# Fitting an antibody to the surface of a LysR-type regulator

## The site and its chemistry

This site poses a mixed chemical problem. A cluster of arginines gives part of it strong positive charge, while acidic side chains sit on nearby helices. Between them lie small residues that offer little to grip, and a strand with exposed greasy and aromatic side chains. A binder has to match charge in one place and shape in another.

The target is a LysR family transcriptional regulator from Klebsiella pneumoniae, possibly one domain of it. Proteins of this family typically bind DNA through a helix-turn-helix. The binder is an antibody Fv, with a heavy chain (HC) and a light chain (LC). Every structure and every outcome below is computed, and no experiment stands behind them.

Target sequence: MQMNLFENIKIFIEIVDAGSFAQAAENLQIHRPAVTKALQQLEQESGVRLLQRTTRRLYLTPEGEEFLSSQQTVALPGRRTAGVVRAGPADPRSAAR

Starting binder sequence: VH: EVKLEESGGGLVQPGGSMKLSCVASGFTFEVATLNWVRQSPEKGLDWVAEIDINLEEPVTHYAESVKGRFTISRDDSKNSVYLQMNNLRPEDTGIYYCTPIVNGLMYWGQGTLVTVSA VL: DVVMTQTPLSLPVSLGDQASISCRSSQSLLSSYGFRYFHWFLQKPGQSPKLLIYKLSKLASGVPERFSGSGSGTDFTLKISRVEAEDLGVYFCSQDTYKTTTFGGGTKLEIK

The predicted pose of the binder on its target:
């Protein structure tokens, strides 16, 4: 679902920041399976595995780190730099191509 | 504000048993990873046990030195984590800290002293 | 298990000195996965440890900017630009990148 791409990216960022799926779901106030589904959809659409789980910790894969770095530049310009949010590439609808 | 209160420590003889408790507040307890870490002068800081909440059910992990003797558990209705310690040895002596991880950050209680001595 | 080795064991300083504390891991933490789980804790006299620096270089809330953390591969460094009395205590490094969490043996920062 290309229309949900930016929402899935936001969920992925929260998983990384919180360090767990359960904490990310609580922070975003969404159901825990929705967090897992968002990551699965993002990995399916990108064709790469973005996170690797150990028995205890989540790891970013090399692909996940690259993805996160490039998407944080594009996906969240307005949250950290006021006045950068413009119609165009940062618009979630335009990300569908 | 994260608040943690450990209790249940004291003096016990080798081979004995003891149960530690930690009551927590100031965060959403049921989504936090819960840990016990101990400190002694001889061994420094030494991770003991973890209970994590994955999507559906708790997953426990233990340091090799305590596996089979210690059991971590949680009661979300009481915002509490426990450490059941069996077959205690003198090398288990130390200050035991409750150390939840909240949003990727480890917090530490004040600790409770466990002394295993004849 | 990953062994964390801190040097020095004791670091005597005068107030206002620069201080540098080293931590070395027995396995590389430099990979894109590892550095996110390397932390520093400070245990002040009579207190429990508290988080000081997390994910290699990020300062915990309330930690002054005179503290910094850096590292690559197996070598990690905590620096204090000007030591103040409140900085005295025992500093611990930690990793939780692999199957277990392990800590360094500690470095005691103390007055000469």
């Amino acid at each position: 679902m290309q229309m949900n791409l930016f929402e899935n990216i936001k969920i992925f960022i929260e998983i990384v920041d919180a360090g767990s799926f359960a904490q990310a779901a609580e922070n975003l106030q969404i159901h825990r399976p929705a967090v897992t589904k968002a990551l699965q959809q993002l990995e399916q659409e990108s064709g790469v595995r973005l996170l690797q789980r150990t028995t205890r910790r989540l790891y970013l894969t090399p692909e996940g780190e690259e993805f996160l770095s490039s998407q944080q530049t594009v996906a969240l310009p307005g949250r950290r730099t006021a006045g950068v949010v413009r119609a165009g590439p940062a618009d979630p609808r335009s990300a569908a191509r | 504000e994260v608040k943690l209160e450990e209790s249940g420590g004291g003096l016990v003889q080798p081979g004995g048993s003891m149960k530690l408790s930690c009551v927590a507040s100031g965060f959403t307890f049921e989504v936090a990873t819960l840990n016990w870490v101990r400190q002694s002068p001889e061994k420094g800081l030494d991770w003991v046990a973890e209970i994590d909440i994955n999507l559906e059910e708790p997953v426990t992990h233990y340091a090799e030195s305590v596996k089979g003797r210690f059991t971590i558990s949680r009661d979300d209705s009481k915002n509490s984590v426990y450490l059941q310690m069996n077959n205690l040895r003198p090398e288990d002596t130390g200050i035991y800290y409750c150390t939840p991880i909240v949003n990727g950050l480890m917090y530490w209680g004040q600790g409770t002293l466990v002394t295993v001595s004849a | 298990d990953v062994v964390m080795t801190q040097t020095p064991l004791s670091l005597p300083v005068s107030l206002g000195d620069q201080a540098s504390i080293s931590c070395r891991s027995s396995q590389s933490l430099l990979s894109s996965y590892g550095f996110r789980y390397f932390h520093w804790f400070l245990q002040k006299p009579g207190q429990s440890p508290k988080l000081l620096i997390y994910k290699l270089s990020k300062l915990a809330s309330g930690v002054p900017e005179r503290f910094s953390g850096s590292g690559s591969g197996t070598d990690f460094t905590l620096k204090i630009s000007r030591v103040e009395a409140e900085d005295l205590g025992v500093y611990f490094c930690s990793q939780d990148t692999y199957k277990t969490t392990t800590f360094g043996g500690g470095t005691k920062l103390e007055i000469k």

Residues are numbered sequentially along each chain, not by an antibody scheme. On the target, Arg53 and Leu58 to Leu60 are in strands, and Thr54 to Arg57 form a loop between them. Asp17, Ala18, Ala22, Gln23 and Glu26 lie on helices, with Gly19 in a turn.

## CDR-H2, CDR-H3 and the arginine loop

Problem: The starting design has no confidently predicted pose, so no contacts can be assigned to HC Leu55 in CDR-H2 or LC Thr101 in CDR-L3. What happens with HC L55Y/LC T101V, which adds an aromatic ring at one position and removes a hydroxyl at the other?

Solution: The variant comes out behind in the prediction, and the starting design stays the best so far. Neither new residue can be placed with confidence, so the contacts offer no explanation.

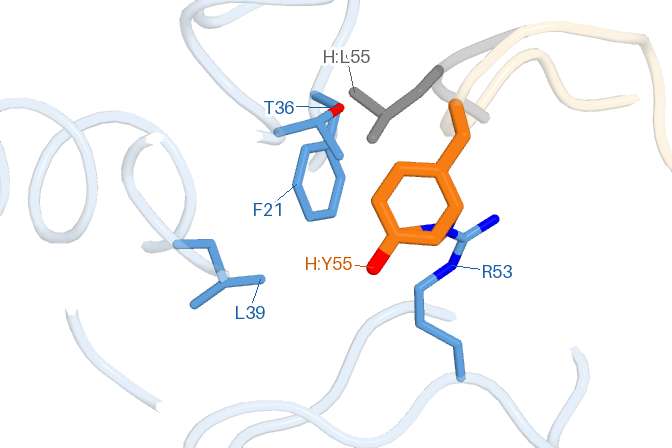
Close-up of HC L55Y, with the old side chain in gray, the new one in orange and target residues Phe21, Thr36, Leu39 and Arg53 in blue; the old binder is laid onto the new pose. The close-ups each come from a single predicted structure, whose polar contacts are dashed; the text counts only contacts that most of the models share.

Problem: HC Gly104 in CDR-H3 has no side chain, and LC Gly34 in CDR-L1 has none either. Neither has a trustworthy position against the target. Does HC G104M/LC G34S change the picture?

Solution: This variant scores far above the start and becomes the best design so far. HC Met104 now rests against the target's Ala18 and Gly19, while LC Ser34 makes no lasting contact. A flexible, greasy side chain probably suits these small residues, but the mutations came together, so the gain can't be assigned to Met104 alone.

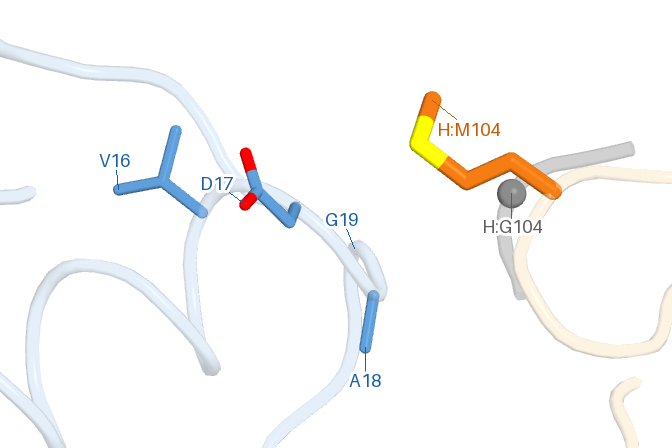
Close-up of HC G104M with target residues Val16, Asp17, Ala18 and Gly19.

Problem: HC Asp52 in CDR-H2 lightly contacts the target's Arg56 and Arg57. D52N keeps the size but removes the negative charge. Is that charge worth having here?

Solution: D52N is predicted to stabilize the complex, and it is carried forward. The side chain of HC Asn52 hydrogen-bonds to the backbone of Thr55. Nearby, HC Glu50 packs against Arg56, and HC Asn54 gains hydrogen bonds to Arg53 and Thr54. A neutral amide may simply suit this stretch of exposed backbone better than a charged group.

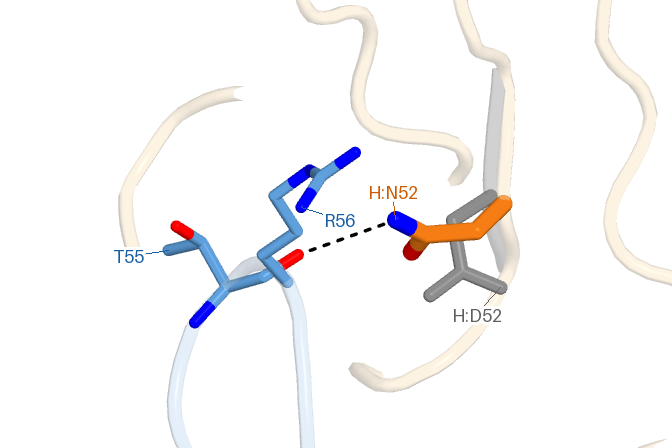
Close-up of HC D52N with target residues Thr55 and Arg56, the old binder laid onto the new pose.

Problem: HC Ile101 in CDR-H3 makes slight contact with the target's Arg57. How does I101R, a long and positively charged replacement, fare there?

Solution: It is much less likely to bind, by the model, and the best design so far is unchanged. HC Arg101 has no confident placement. Repulsion between like charges near Arg57 is a plausible reason.

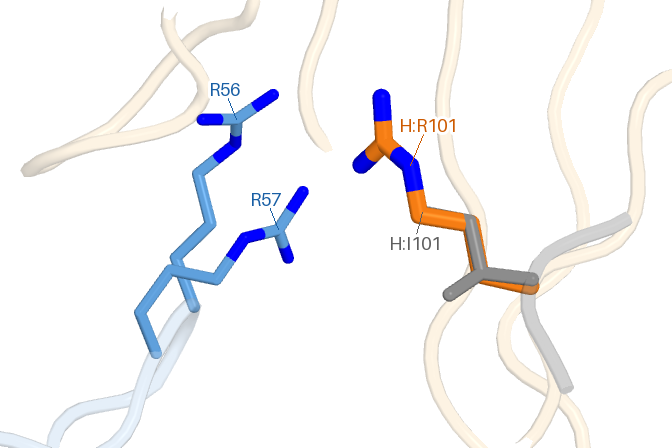
Close-up of HC I101R with target residues Arg56 and Arg57, the variant laid onto the earlier design's pose.

## CDR-H1 on the helix

Problem: HC Thr28 hydrogen-bonds to the target's Glu26 and packs against it. HC Val31 sits on Ala22, Gln23 and Glu26. T28S/V31I trims a methyl group from the first and adds one to the second. Does the helix accept both?

Solution: The variant is expected to hurt binding, so it is set aside. HC Ser28 keeps the hydrogen bond but loses the packing, and HC Ile31 keeps all three neighbors. Elsewhere, HC Asn54 loses its bonds to Arg53 and Thr54, HC Met104 loses Gly19, and LC Asp96 gains a backbone hydrogen bond to Arg57. Small changes in bulk may disturb a close fit, though the two mutations can't be separated.

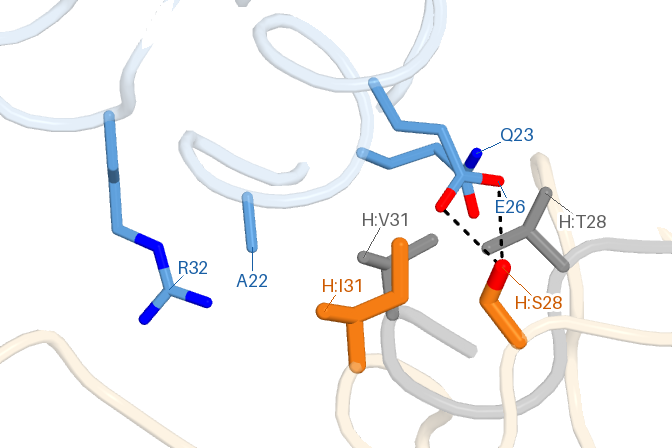
Close-up of HC V31I and T28S with target residues Ala22, Gln23, Glu26 and Arg32.

Problem: HC Val31 still covers Ala22, Gln23 and Glu26, and LC Arg36 in CDR-L1 packs on the target's Val16. HC V31K/LC R36I adds a positive charge in one loop and removes one in the other. What is the net effect?

Solution: The variant falls far behind in the prediction and is not kept. HC Lys31 still packs on Ala22 and Glu26 but loses Gln23, and LC Ile36 finds no stable partner. LC Phe35 does gain packing on Val16, Tyr59 and Leu60. One possible reason is that a charged chain suits the small, nonpolar Ala22 poorly, but the shared trial leaves the cause open.

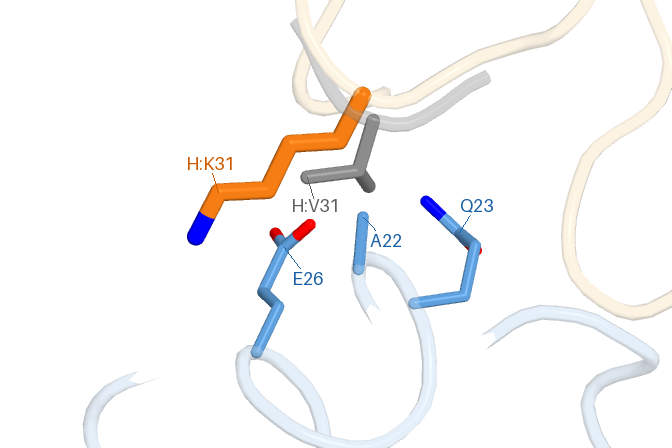
Close-up of HC V31K with target residues Ala22, Gln23 and Glu26.

## CDR-L3 along the loop and strand

Problem: LC Thr97 uses its backbone to hydrogen-bond with the target's Tyr59. Can T97W add a large aromatic surface without upsetting that contact?

Solution: The variant scores below the best design so far, which stands. The hydrogen bond is gone, and LC Trp97 only grazes Tyr59. LC Arg36 gains a salt bridge with Asp17, and the HC Asn54 side chain bonds to the backbone of Arg56 instead of Thr54. The bulk of tryptophan probably keeps the loop from sitting as it did.

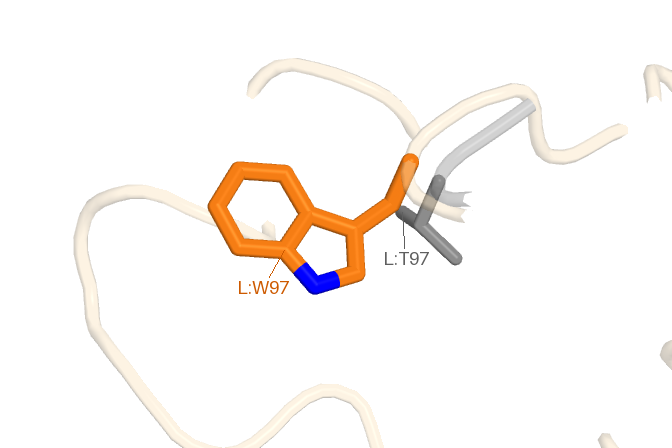
Close-up of LC T97W, the old binder laid onto the new pose, with no target residue close enough to be drawn.

Problem: LC Asp96 forms a salt bridge with the target's Arg57, and LC Thr101 hydrogen-bonds to Arg56. D96Y/T101F puts aromatic rings at both positions. Can rings stand in for charge and polarity beside arginines?

Solution: The model puts this variant far behind, and it goes no further. Neither ring has a confident placement. Losing the negative charge opposite Arg57 is a likely part of the cost, although T101F may contribute too.

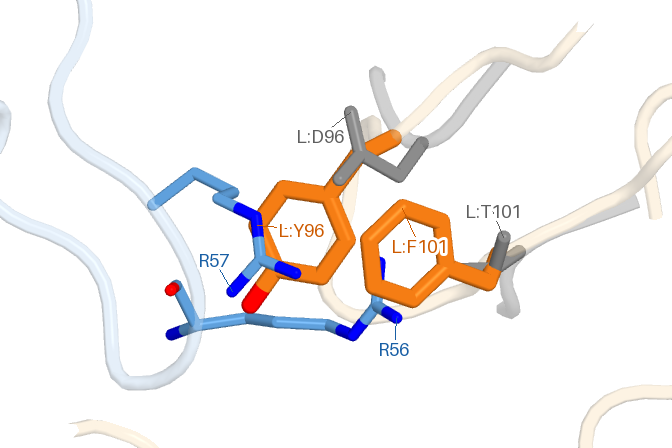
Close-up of LC D96Y and T101F with target residues Arg56 and Arg57, the variant laid onto the earlier design's pose.

Problem: LC Tyr98 touches the target through its backbone, with a hydrogen bond to Arg56. Y98P swaps a large aromatic side chain for a compact, rigid ring. What does the loop make of it?

Solution: Y98P comes out ahead in the prediction and becomes the best design so far. LC Pro98 packs on the target's Tyr59, where LC Tyr33 now packs as well. LC Arg36 gains a salt bridge with Glu65, and the HC Asn54 bond moves from the backbone of Thr54 to that of Arg56. Proline's compact nonpolar surface probably suits the aromatic ring of Tyr59.

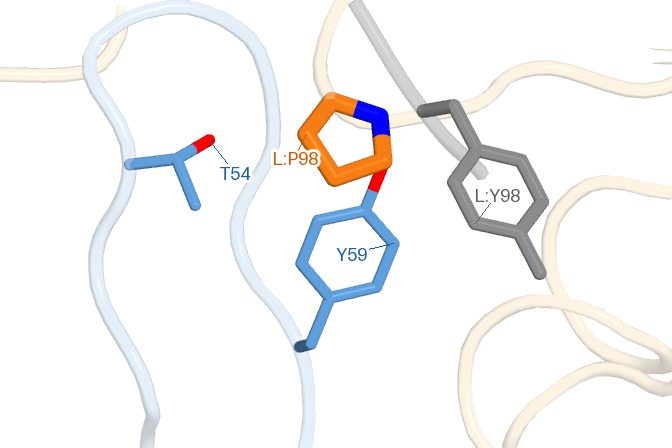
Close-up of LC Y98P with target residues Thr54 and Tyr59, the old binder laid onto the new pose.

## Charge in CDR-H2, bulk in CDR-H1

Problem: HC Glu50 packs on the target's Arg56 and forms salt bridges with both Arg56 and Arg57. E50F trades the charge for an aromatic ring. Is stacking surface enough?

Solution: E50F is predicted to destabilize the complex severely, so HC Glu50 stays. The new phenylalanine has no confident position. It cannot form a salt bridge, which probably leaves the two arginines without a needed partner.

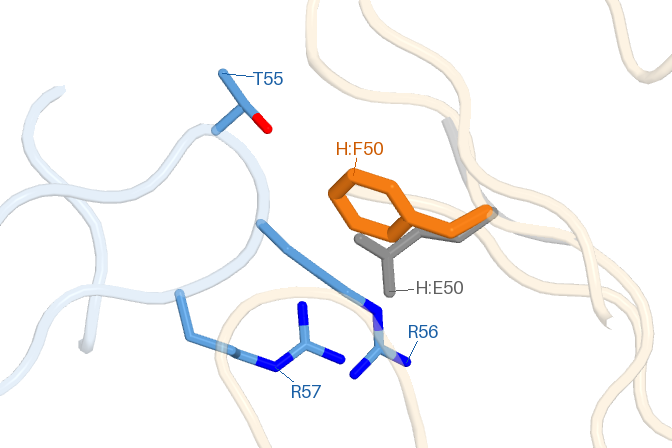
Close-up of HC E50F with target residues Thr55, Arg56 and Arg57, the variant laid onto the earlier design's pose.

Problem: HC Val31 packs on Ala22, Gln23 and Glu26. V31A keeps the surface nonpolar but makes it smaller. How much does the size matter?

Solution: The variant is less likely to bind, by the model, and is dropped. HC Ala31 reaches the same three residues, but the pose shifts. HC Asn52 and HC His61 lose their hydrogen bonds to Thr55, and LC Arg36 loses its salt bridge with Glu65, while LC Ser31 gains a hydrogen bond to Glu65. The smaller side chain probably fills the contact less well.

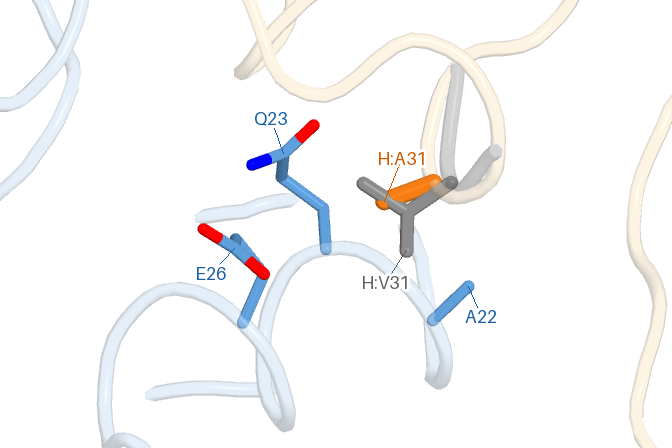
Close-up of HC V31A with target residues Ala22, Gln23 and Glu26, the old binder laid onto the new pose.

## CDR-H3 and CDR-L1 around Arg57

Problem: HC Ile101 contacts Arg57 only slightly. LC Tyr37 does more, packing on Arg57 and Tyr59 while its side chain hydrogen-bonds to the backbone of Leu58. What follows from HC I101Y/LC Y37M?

Solution: The pair scores below the best design so far and is not adopted. HC Tyr101 makes the same slight contact as before. LC Met37 keeps the packing but loses the hydrogen bond, as expected for a side chain without a hydroxyl. That loss may explain the result, though I101Y can't be ruled out.

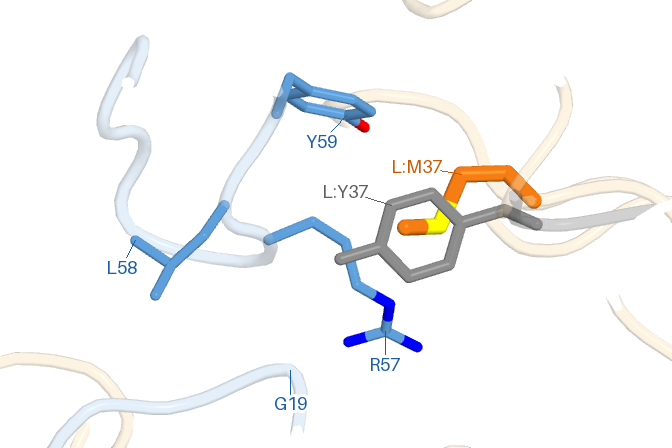
Close-up of LC Y37M with target residues Gly19, Arg57, Leu58 and Tyr59.

Problem: I101R returns, this time in a binder that carries LC Pro98. HC Ile101 still has its slight contact with Arg57. Does the new background alter the response to a positive charge?

Solution: It does not. The variant again lands far behind, HC Arg101 again lacks a confident placement, and HC Ile101 is retained. Charge repulsion near Arg57 remains the simplest inference.

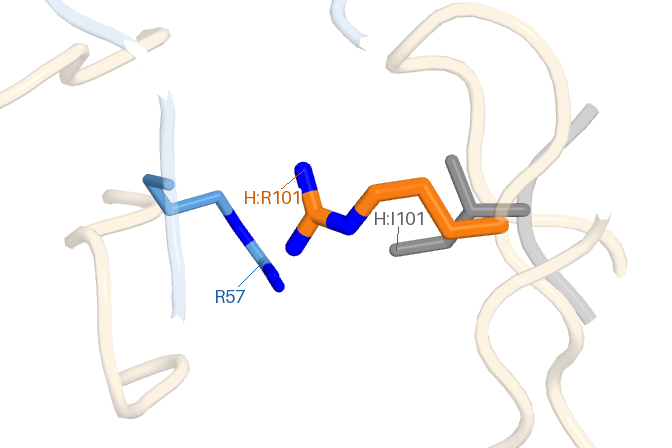
Close-up of HC I101R with target residue Arg57, the variant laid onto the earlier design's pose.

## CDR-H2 and the outer edge of CDR-L1

Problem: The side chain of HC Asn52 hydrogen-bonds to the backbone of Thr55. N52R brings length and positive charge. Can it find a better partner?

Solution: The change is expected to hurt badly, and HC Asn52 is kept. HC Arg52 does find partners, a salt bridge with the target's Glu14 and packing on Asn27, but in a different pose. A large positive side chain probably fits poorly beside the arginine-rich loop.

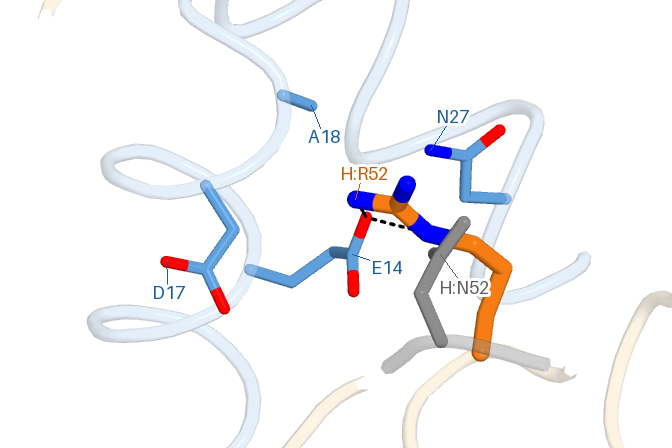
Close-up of HC N52R with target residues Glu14, Asp17, Ala18 and Asn27, the old binder laid onto the new pose.

Problem: HC Ile53 hydrogen-bonds to the target's Arg32 through its backbone. I53Q makes the side chain polar. Does the interface notice?

Solution: Hardly at all: the variant is predicted to bind about as well as the best design so far, which is left as it is. The backbone bond to Arg32 remains, and the HC Asn54 side chain gains a bond to the backbone of Thr55. Since residue 53 makes its contact through the backbone, its side chain may matter little.

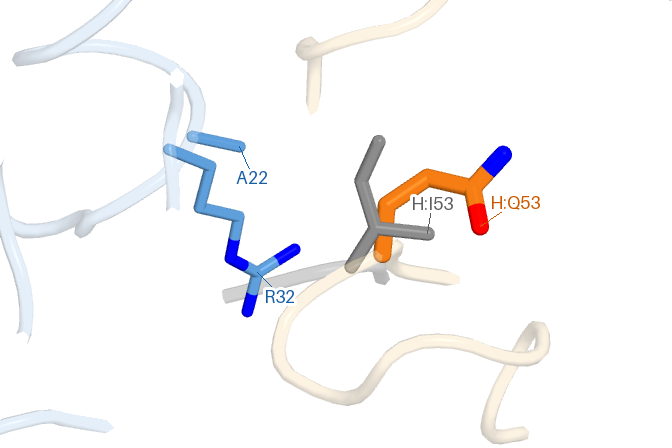
Close-up of HC I53Q with target residues Ala22 and Arg32.

Problem: LC Ser31 in CDR-L1 packs on the target's Pro92. What does S31G, which removes the side chain, do to this contact?

Solution: The prediction is essentially level, and LC Ser31 stays. The Pro92 packing gives way to a faint contact between LC Gly31 and Glu65, while LC Asp96 gains a backbone hydrogen bond to Tyr59. The serine side chain probably contributes little.

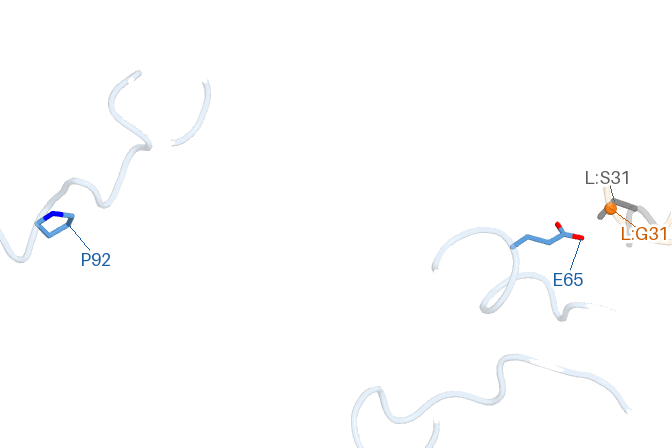
Close-up of LC S31G with target residues Glu65 and Pro92.

Problem: HC Ile53 has its backbone bond to Arg32. I53L keeps the side chain nonpolar and changes only its branching. Is shape important here?

Solution: The model sees no real difference, so HC Ile53 remains. HC Leu53 touches Ala22 and Arg32 lightly without the backbone bond, and HC Asn54 packs on Thr55. The two side chains are alike in size and greasiness, which fits the level result.

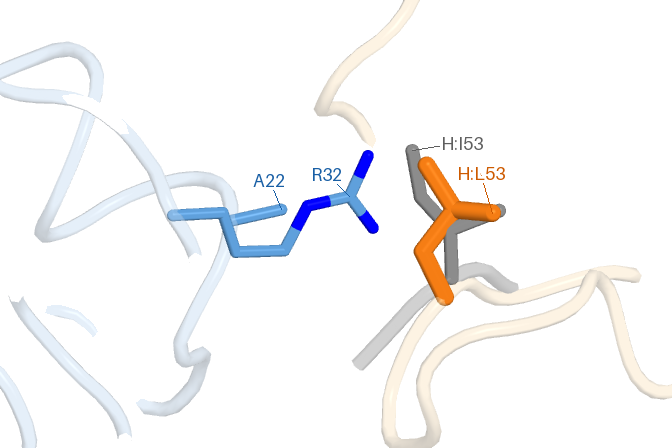
Close-up of HC I53L with target residues Ala22 and Arg32.

## The resulting interface

The overall best is the Y98P variant, which carries HC D52N/G104M and LC G34S/Y98P. It is predicted to be far ahead of the start, with a confidently modelled interface.

Final binder sequence: VH: EVKLEESGGGLVQPGGSMKLSCVASGFTFEVATLNWVRQSPEKGLDWVAEININLEEPVTHYAESVKGRFTISRDDSKNSVYLQMNNLRPEDTGIYYCTPIVNMLMYWGQGTLVTVSA VL: DVVMTQTPLSLPVSLGDQASISCRSSQSLLSSYSFRYFHWFLQKPGQSPKLLIYKLSKLASGVPERFSGSGSGTDFTLKISRVEAEDLGVYFCSQDTPKTTTFGGGTKLEIK

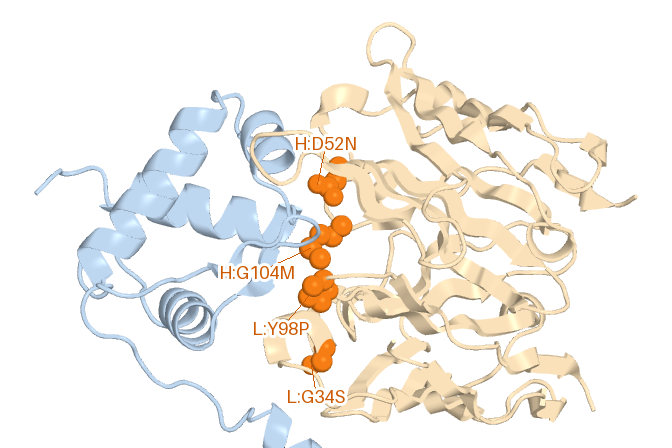
The whole final complex, with the target in pale blue, the binder in pale orange and the side chains that differ from the start as orange spheres.

## What this target wants from a binder

The predictions favor negative charge facing Arg56 and Arg57. HC Glu50 is the clearest case, since replacing it alone costs a great deal. LC Asp96 appears to play a similar role, though it was changed only together with LC Thr101. Positive charge is best avoided at HC 101, where arginine fell far behind twice.

Negative charge is not favored everywhere near the arginines. At HC 52, the neutral amide of asparagine is preferred to both aspartate and arginine, probably because it suits the backbone of Thr55.

On the helix, HC 31 favors valine. Alanine alone falls behind, and isoleucine and lysine do too, though each of those came with a second mutation. Near Ala18 and Gly19, methionine at HC 104 looks favorable, with the same caution about its partner.

Along the strand, LC 98 favors compact proline against Tyr59, and LC 97 favors threonine over bulky tryptophan. LC Tyr37 offers both packing and a hydrogen bond, so it seems worth keeping, though its replacement was never tested alone. HC 53 and LC 31 tolerate the changes tried, which makes them less promising places to look for large predicted gains.